The target is cytidine deaminase.

Target sequence: MTDELTRVAQEAKVRAYAPYSGFRVGAALETETGQVFSGCNVENASYGLTQCAERVALGAAVAAGYRRFRRLVIVADGEGAVAPCGACRQVLGEFGAGVEVWSFGDEGKRHWALADLYPEPFSRMDLEGVRDGEQPGAGDPETMRPTS

Starting binder, a nanobody numbered sequentially along its chain: EVQLQASGGGLVQAGGSLRLSCAASGRTVSDVDMAWFRQAPGKEREFVTAIMKLYGYRSYTDSVKGRFTISRDNAKNTVYLEMNSLKPEDTAVYYCATNNGDRLGKLDAEATYAYWGQGTQVTVSS

Structure prediction before any mutation:
Amino acid sequence: MTDELTRVAQEAKVRAYAPYSGFRVGAALETETGQVFSGCNVENASYGLTQCAERVALGAAVAAGYRRFRRLVIVADGEGAVAPCGACRQVLGEFGAGVEVWSFGDEGKRHWALADLYPEPFSRMDLEGVRDGEQPGAGDPETMRPTS
Amino acid sequence: EVQLQASGGGLVQAGGSLRLSCAASGRTVSDVDMAWFRQAPGKEREFVTAIMKLYGYRSYTDSVKGRFTISRDNAKNTVYLEMNSLKPEDTAVYYCATNNGDRLGKLDAEATYAYWGQGTQVTVSS
């Protein structure tokens, strides 16, 4: 159980800016050394500019100098727990797939290792022209298509 | 071109169930917000439910919560509306609608949705 991270994520959720959907999400991201960063969704009328809670938390952590993470907690409105959005799975995977993810709704909870949510993320090896288990080459960024 | 084909309507007794389908072409259903609206005879078209591309969030109008479920089948590029415990007041033409995925608007507002299907009639007898 991630009681402290859940409290941080819940406090962030209540600050969400979601005037269009009414759907609030909060996130708490913990570094390998125990620092915690929070975020909430920030909607924008231009859909591509909307920021998911977990991306906001990640941005705060990186801006504070942290690049290694171990746990992510998501708390969302509604009865069921939500998975991280597809783009956020790729963005988090940039920093390593060893992050454990918990998600809580009003009634439900779910848990994943990040690797199970996005087993073939686009990687830095793809940018350098080498890919594990595949023919080397300048790969099309098709592997950057998130599950969303 | 974006096209939406709603189907699955019909006549059903009160308490019964129906499943509506909205098959999409020209857009991937997971890249857009999808909604169902309905219009009863002599009334304004009203919001029923939407599924948001972000997080798969589902919103429902109060009168259908617990009875209706929206879902998405990405392989078939189709959105469904499962309607259970149907009541005569659910009688209406049901329309599916989508935005273009570039603009986020209020999920329950018709203006949010740029593309609309023809509609399918649901009639619930007493």

All structures and binding outcomes described here come from computation, not from experimental measurement.

## Mutant 1: Y55→I

The starting design is the first reference. Its CDR2 residue Y55 packs against target F23, V25, C52, E54, V82, P84 and C85, and hydrogen-bonds to target E54 and the A53 backbone. What happens if isoleucine takes its place?

Result: The mutation is predicted to weaken binding greatly, and the reference stays. The mutant has no reliable pose. Isoleucine is hydrophobic, but probably too short to fill this pocket, and it has no hydroxyl for the polar partners.

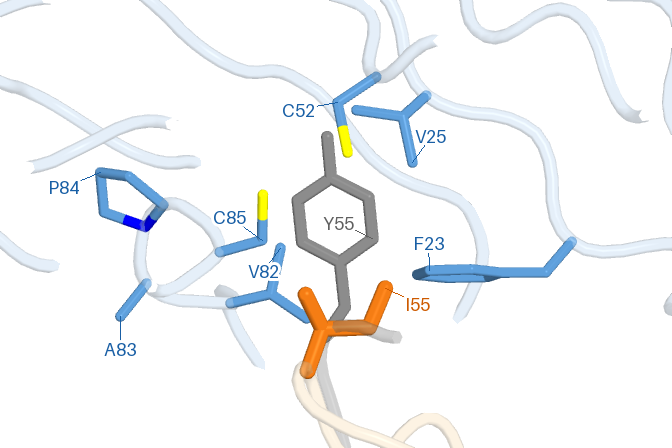
Y55→I overlaid on the reference pose near target F23, V25, C52 and V82, with the old side chain gray, the new one orange and target residues blue. The close-ups each come from a single predicted structure, whose polar contacts are dashed; the text counts only contacts that most of the models share.

## Mutant 2: Y57→D

Binder Y57, also in CDR2, rests against target F23. How does aspartate fare here?

Result: Predicted binding is sharply reduced, so the mutation is dropped. No dependable pose emerges. A small, charged side chain is probably a poor neighbour for the nonpolar ring of F23.

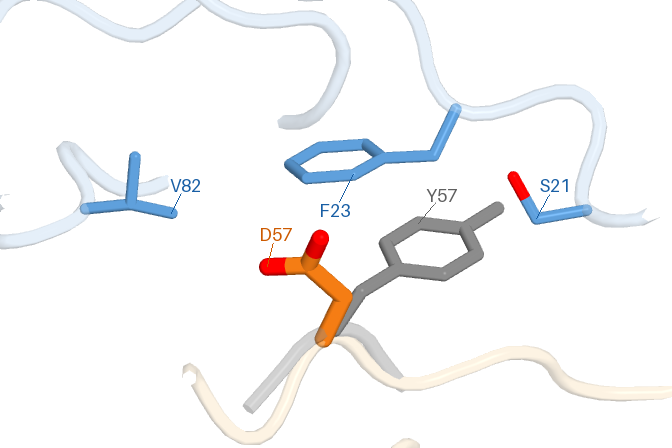
Y57→D overlaid on the reference pose, with target S21, F23 and V82.

## Mutant 3: Y57→F + N99→D

Binder Y57 contacts target F23, while N99 in CDR3 only grazes target Y47. What follows from removing the tyrosine's hydroxyl and making position 99 acidic?

Result: The modelled interface deteriorates, and neither mutation is kept. The binder's placement becomes uncertain. The missing hydroxyl, the added charge or both could be responsible.

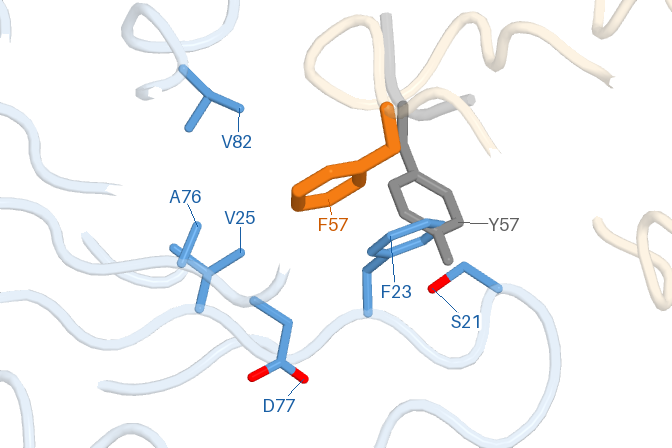
Y57→F near target S21, F23, V25 and V82.

## Mutant 4: L54→E

Binder L54 in CDR2 lies against target C52 and C85. What does glutamate do in this spot?

Result: This change is predicted to weaken binding severely and is discarded. The mutant cannot be placed with confidence. Burying a carboxylate beside the cysteines likely costs hydration without offering a compensating partner.

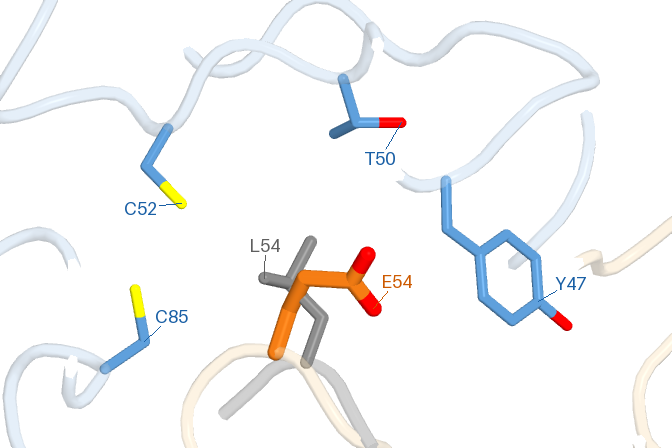
L54→E with target Y47, T50, C52 and C85.

## Mutant 5: D33→E + L54→P

In the binder's CDR1, D33 both hydrogen-bonds to and packs against target Y47. Binder L54 touches target C52 and C85. How do a longer acid and a proline affect binding?

Result: Predicted binding falls steeply, with no trustworthy pose, and the reference stands. Proline may distort CDR2 and glutamate may fit poorly beside Y47, but their effects cannot be separated.

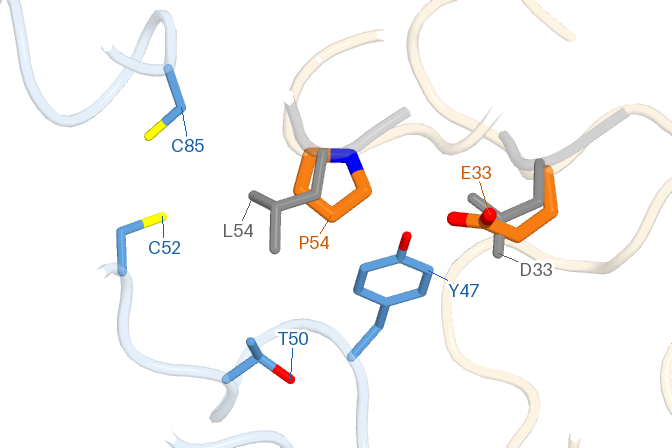
D33→E + L54→P overlaid on the reference pose, with target Y47, T50, C52 and C85.

## Mutant 6: G56→D + D102→E

Binder G56 in CDR2 has no consistent target contact. D102 in CDR3 forms a main-chain hydrogen bond with the backbone of target Y47. What comes of adding one acid and lengthening another?

Result: The modelled interface improves, and this mutant becomes the reference. Binder E102 keeps the backbone bond, D56 still has no consistent contact, and L54 loses touch with target C85. These contacts do not explain the gain, and neither mutation can be credited alone.

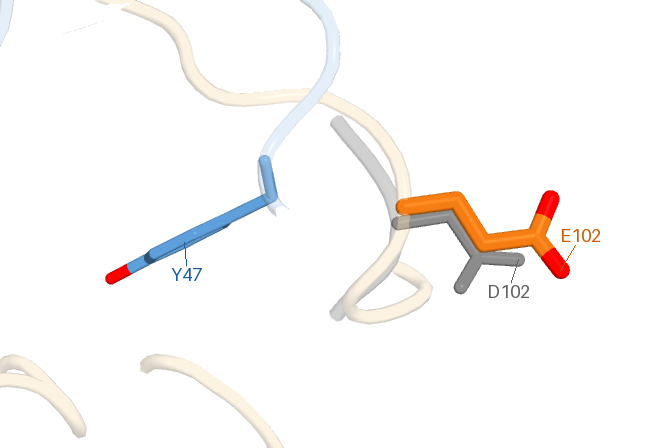
D102→E beside target Y47.

## Mutant 7: D33→L

Binder D33 meets target Y47 through packing and a hydrogen bond. What is the effect of a nonpolar side chain of similar size?

Result: Predicted binding is improved, so L33 is carried forward. Leucine packs against Y47 without the hydrogen bond, while the backbone of binder K53 gains one to Y47. Binder L54 loses contact with target Y47 and T50. The tyrosine ring may suit a hydrophobic neighbour better than a partly buried acid.

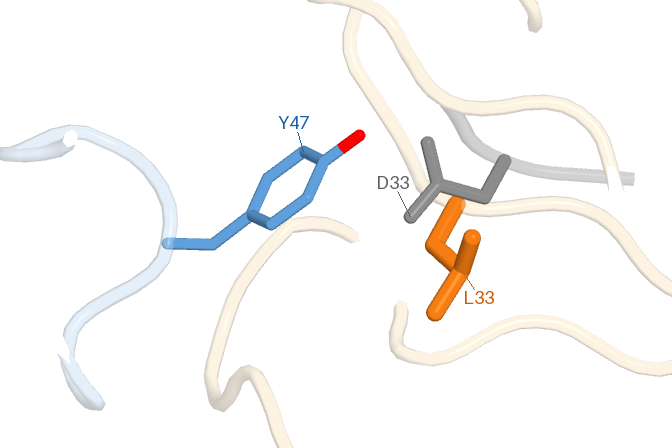
D33→L beside target Y47.

## Mutant 8: Y55→L

In the current reference, binder Y55 sits among target F23, V25, C52, E54 and V82, still hydrogen-bonded to E54 and the A53 backbone. How does leucine compare?

Result: The modelled interface deteriorates badly, and Y55 stays. As with isoleucine, there is no reliable pose. The pocket seems to need more than hydrophobicity, though these mutants do not distinguish the ring's contribution from the hydroxyl's.

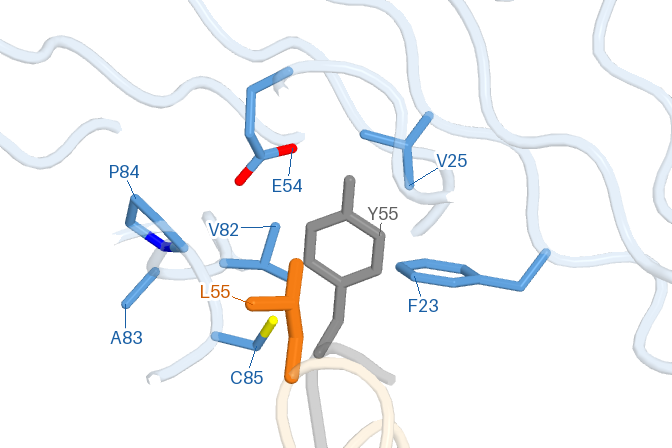
Y55→L overlaid on the reference pose, with target F23, V25, E54 and V82.

## Mutant 9: L54→Y

Binder L54 now packs only against target C52. What happens with a larger, aromatic side chain?

Result: Tyrosine is predicted to strengthen binding, and the mutant becomes the new reference. Binder Y54 packs against target Y47, T50 and C52 and hydrogen-bonds to the Y47 backbone. Binder M52 also gains contact with Y47. The ring probably fills space that leucine leaves open, offering a polar group without glutamate's charge.

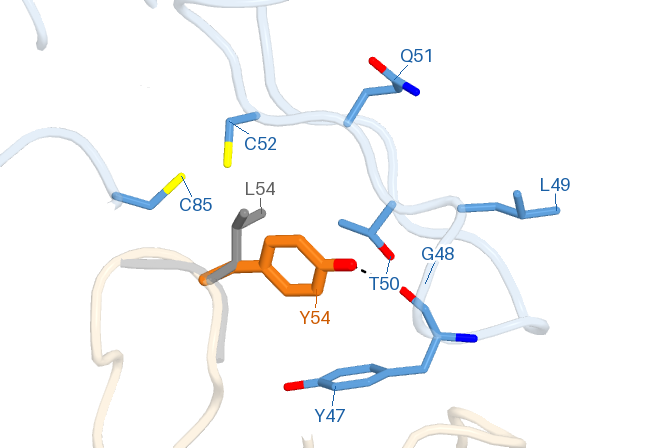
L54→Y with target Y47, T50, C52 and C85.

## Mutant 10: G105→P + L107→R

In the binder's CDR3, G105 brushes target Y20 and L107 packs against target S21. How does the loop respond to a rigid residue and a long, basic one?

Result: Predicted binding is greatly reduced, and both mutations are dropped. Binder P105 still only brushes Y20. R107 packs against S21 and hydrogen-bonds to the Y20 and S21 backbones, while binder Y54 gains a hydrogen bond to target N41 and packing with E43.

However, target Y47 loses its packing with binder L33 and M52 and its bond to the K53 backbone. Those losses may outweigh the gains, although either mutation could be the cause.

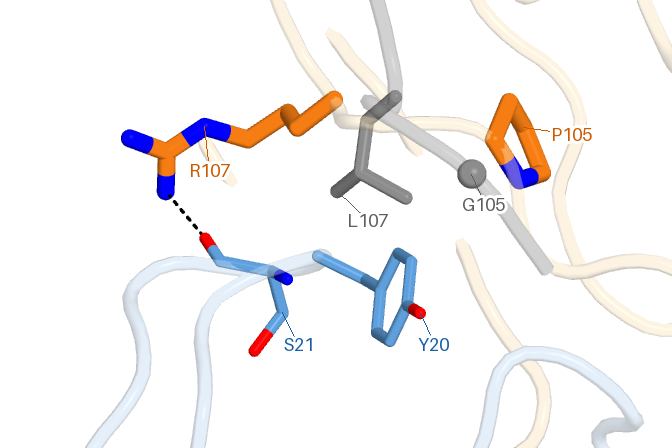
G105→P + L107→R with target Y20 and S21.

## Mutant 11: Y57→H

Binder Y57 now lies against both S21 and F23 of the target. What does histidine make of this position?

Result: Predicted binding is essentially unchanged, and the reference keeps Y57. Histidine retains the F23 contact but not the one with S21. A polar aromatic ring appears sufficient, which fits the poor showing of aspartate and leaves the phenylalanine case open.

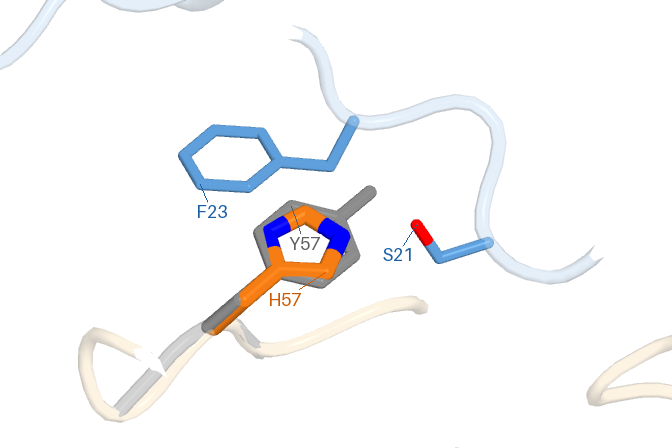
Y57→H with target S21 and F23.

## Mutant 12: L104→F

Binder L104 in CDR3 nestles among target Y20, E43, A45 and Y47, with a backbone-to-backbone hydrogen bond to A45. How does phenylalanine fare in this setting?

Result: The swap is predicted to weaken binding markedly, so L104 stays. F104 keeps the backbone bond and the Y20 and Y47 contacts, but no longer packs against E43 or A45. Binder M52 also loses target Y47, and binder Y57 loses target S21. The broad ring probably cannot settle where leucine does, and shifts the binder.

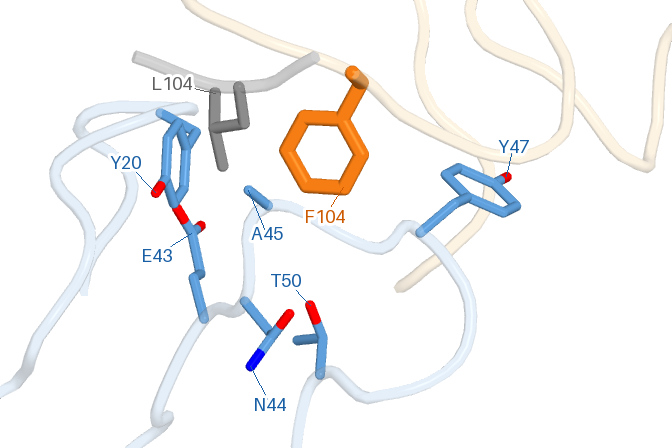
L104→F with target Y20, E43, A45 and Y47.

## Mutant 13: R103→Y

Binder R103 in CDR3 makes only glancing contact with target A45 and Y47. What happens when its charge gives way to a ring?

Result: The modelled interface is about as good as before, and the mutation is not adopted. Y103 merely skims A45. Neither side chain appears to contribute much.

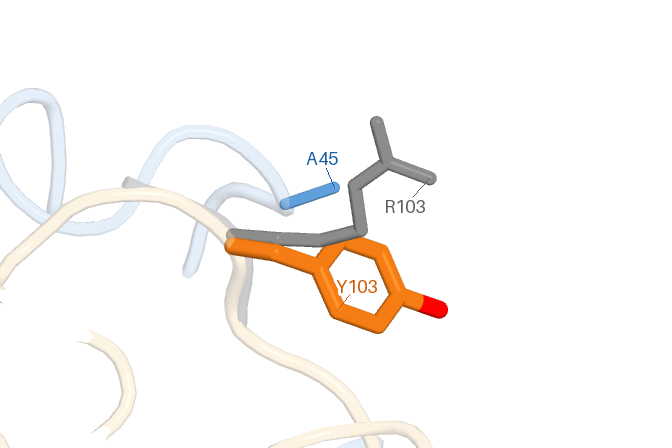
R103→Y near target A45.

## Mutant 14: Y57→H + R58→T

Binder Y57 touches target S21 and F23, while its CDR2 neighbour R58 has no lasting target contact. What is the effect of pairing histidine with threonine?

Result: Predicted binding holds roughly level, leaving the reference in place. H57 again packs against F23, and T58 has no lasting contact. Since Y57→H alone is also neutral, R58→T seems to matter little.

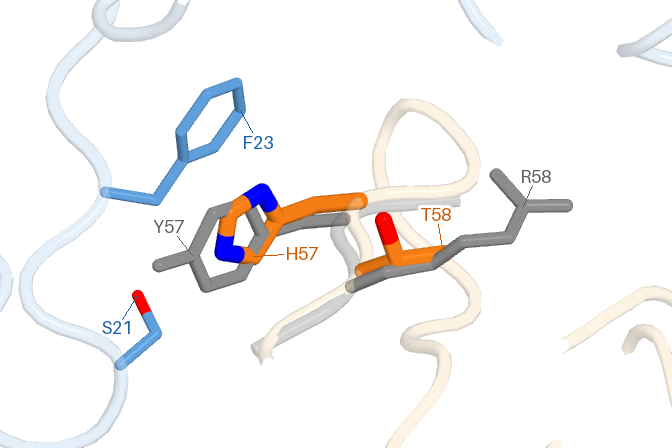
Y57→H + R58→T with target S21 and F23.

## Mutant 15: V32→Q

Binder V32 in CDR1 is in marginal contact with target Y47. What does a longer, polar side chain do there?

Result: Predicted binding is reduced, and V32 is retained. Q32 touches Y47 just as lightly, so the contacts do not account for the loss.

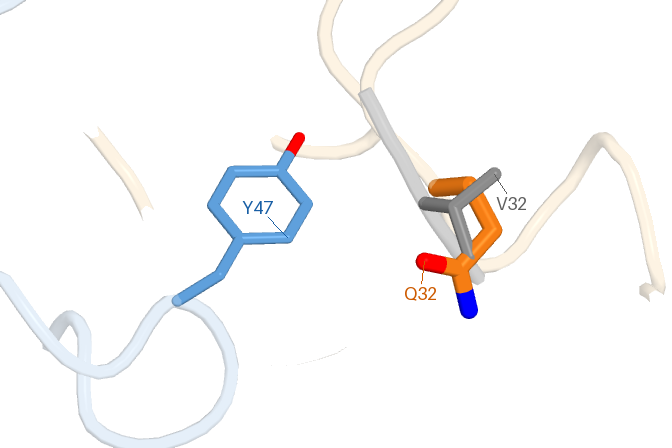
V32→Q near target Y47.

## What the predictions favor

The best design is mutant 9, which carries D33→L + L54→Y + G56→D + D102→E. It has a confidently modelled interface and far better predicted binding than the start.

Final sequence: EVQLQASGGGLVQAGGSLRLSCAASGRTVSDVLMAWFRQAPGKEREFVTAIMKYYDYRSYTDSVKGRFTISRDNAKNTVYLEMNSLKPEDTAVYYCATNNGERLGKLDAEATYAYWGQGTQVTVSS

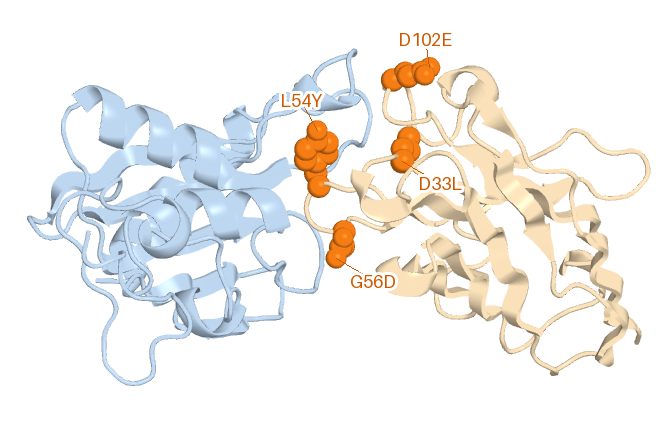
The final complex, with the target pale blue, the binder pale orange and side chains that differ from the start as orange spheres.

The predictions favor a binder that surrounds target Y47. Leucine at binder 33 and tyrosine at 54 pack against it alongside M52 and K53, while Y54 and the backbones of K53 and E102 supply hydrogen bonds. Binder 55 is best left as tyrosine, filling the pocket lined by target F23, V25, C52 and V82 and bonding to target A53 and E54.

At binder 57, tyrosine or histidine suits target F23. At binder 104, leucine fits among target Y20, E43, A45 and Y47, its backbone bonded to A45. Binder K106 and L107 complete the interface at target P19 and S21, while positions 58 and 103 tolerate the changes tried.

The models disfavor acids at binder 54 or 57, aliphatic replacements at 55, phenylalanine at 104 and glutamine at 32. The combinations Y57→F + N99→D, D33→E + L54→P and G105→P + L107→R are also predicted to weaken binding, and the last suggests that new hydrogen bonds are a poor trade for a looser hold on target Y47.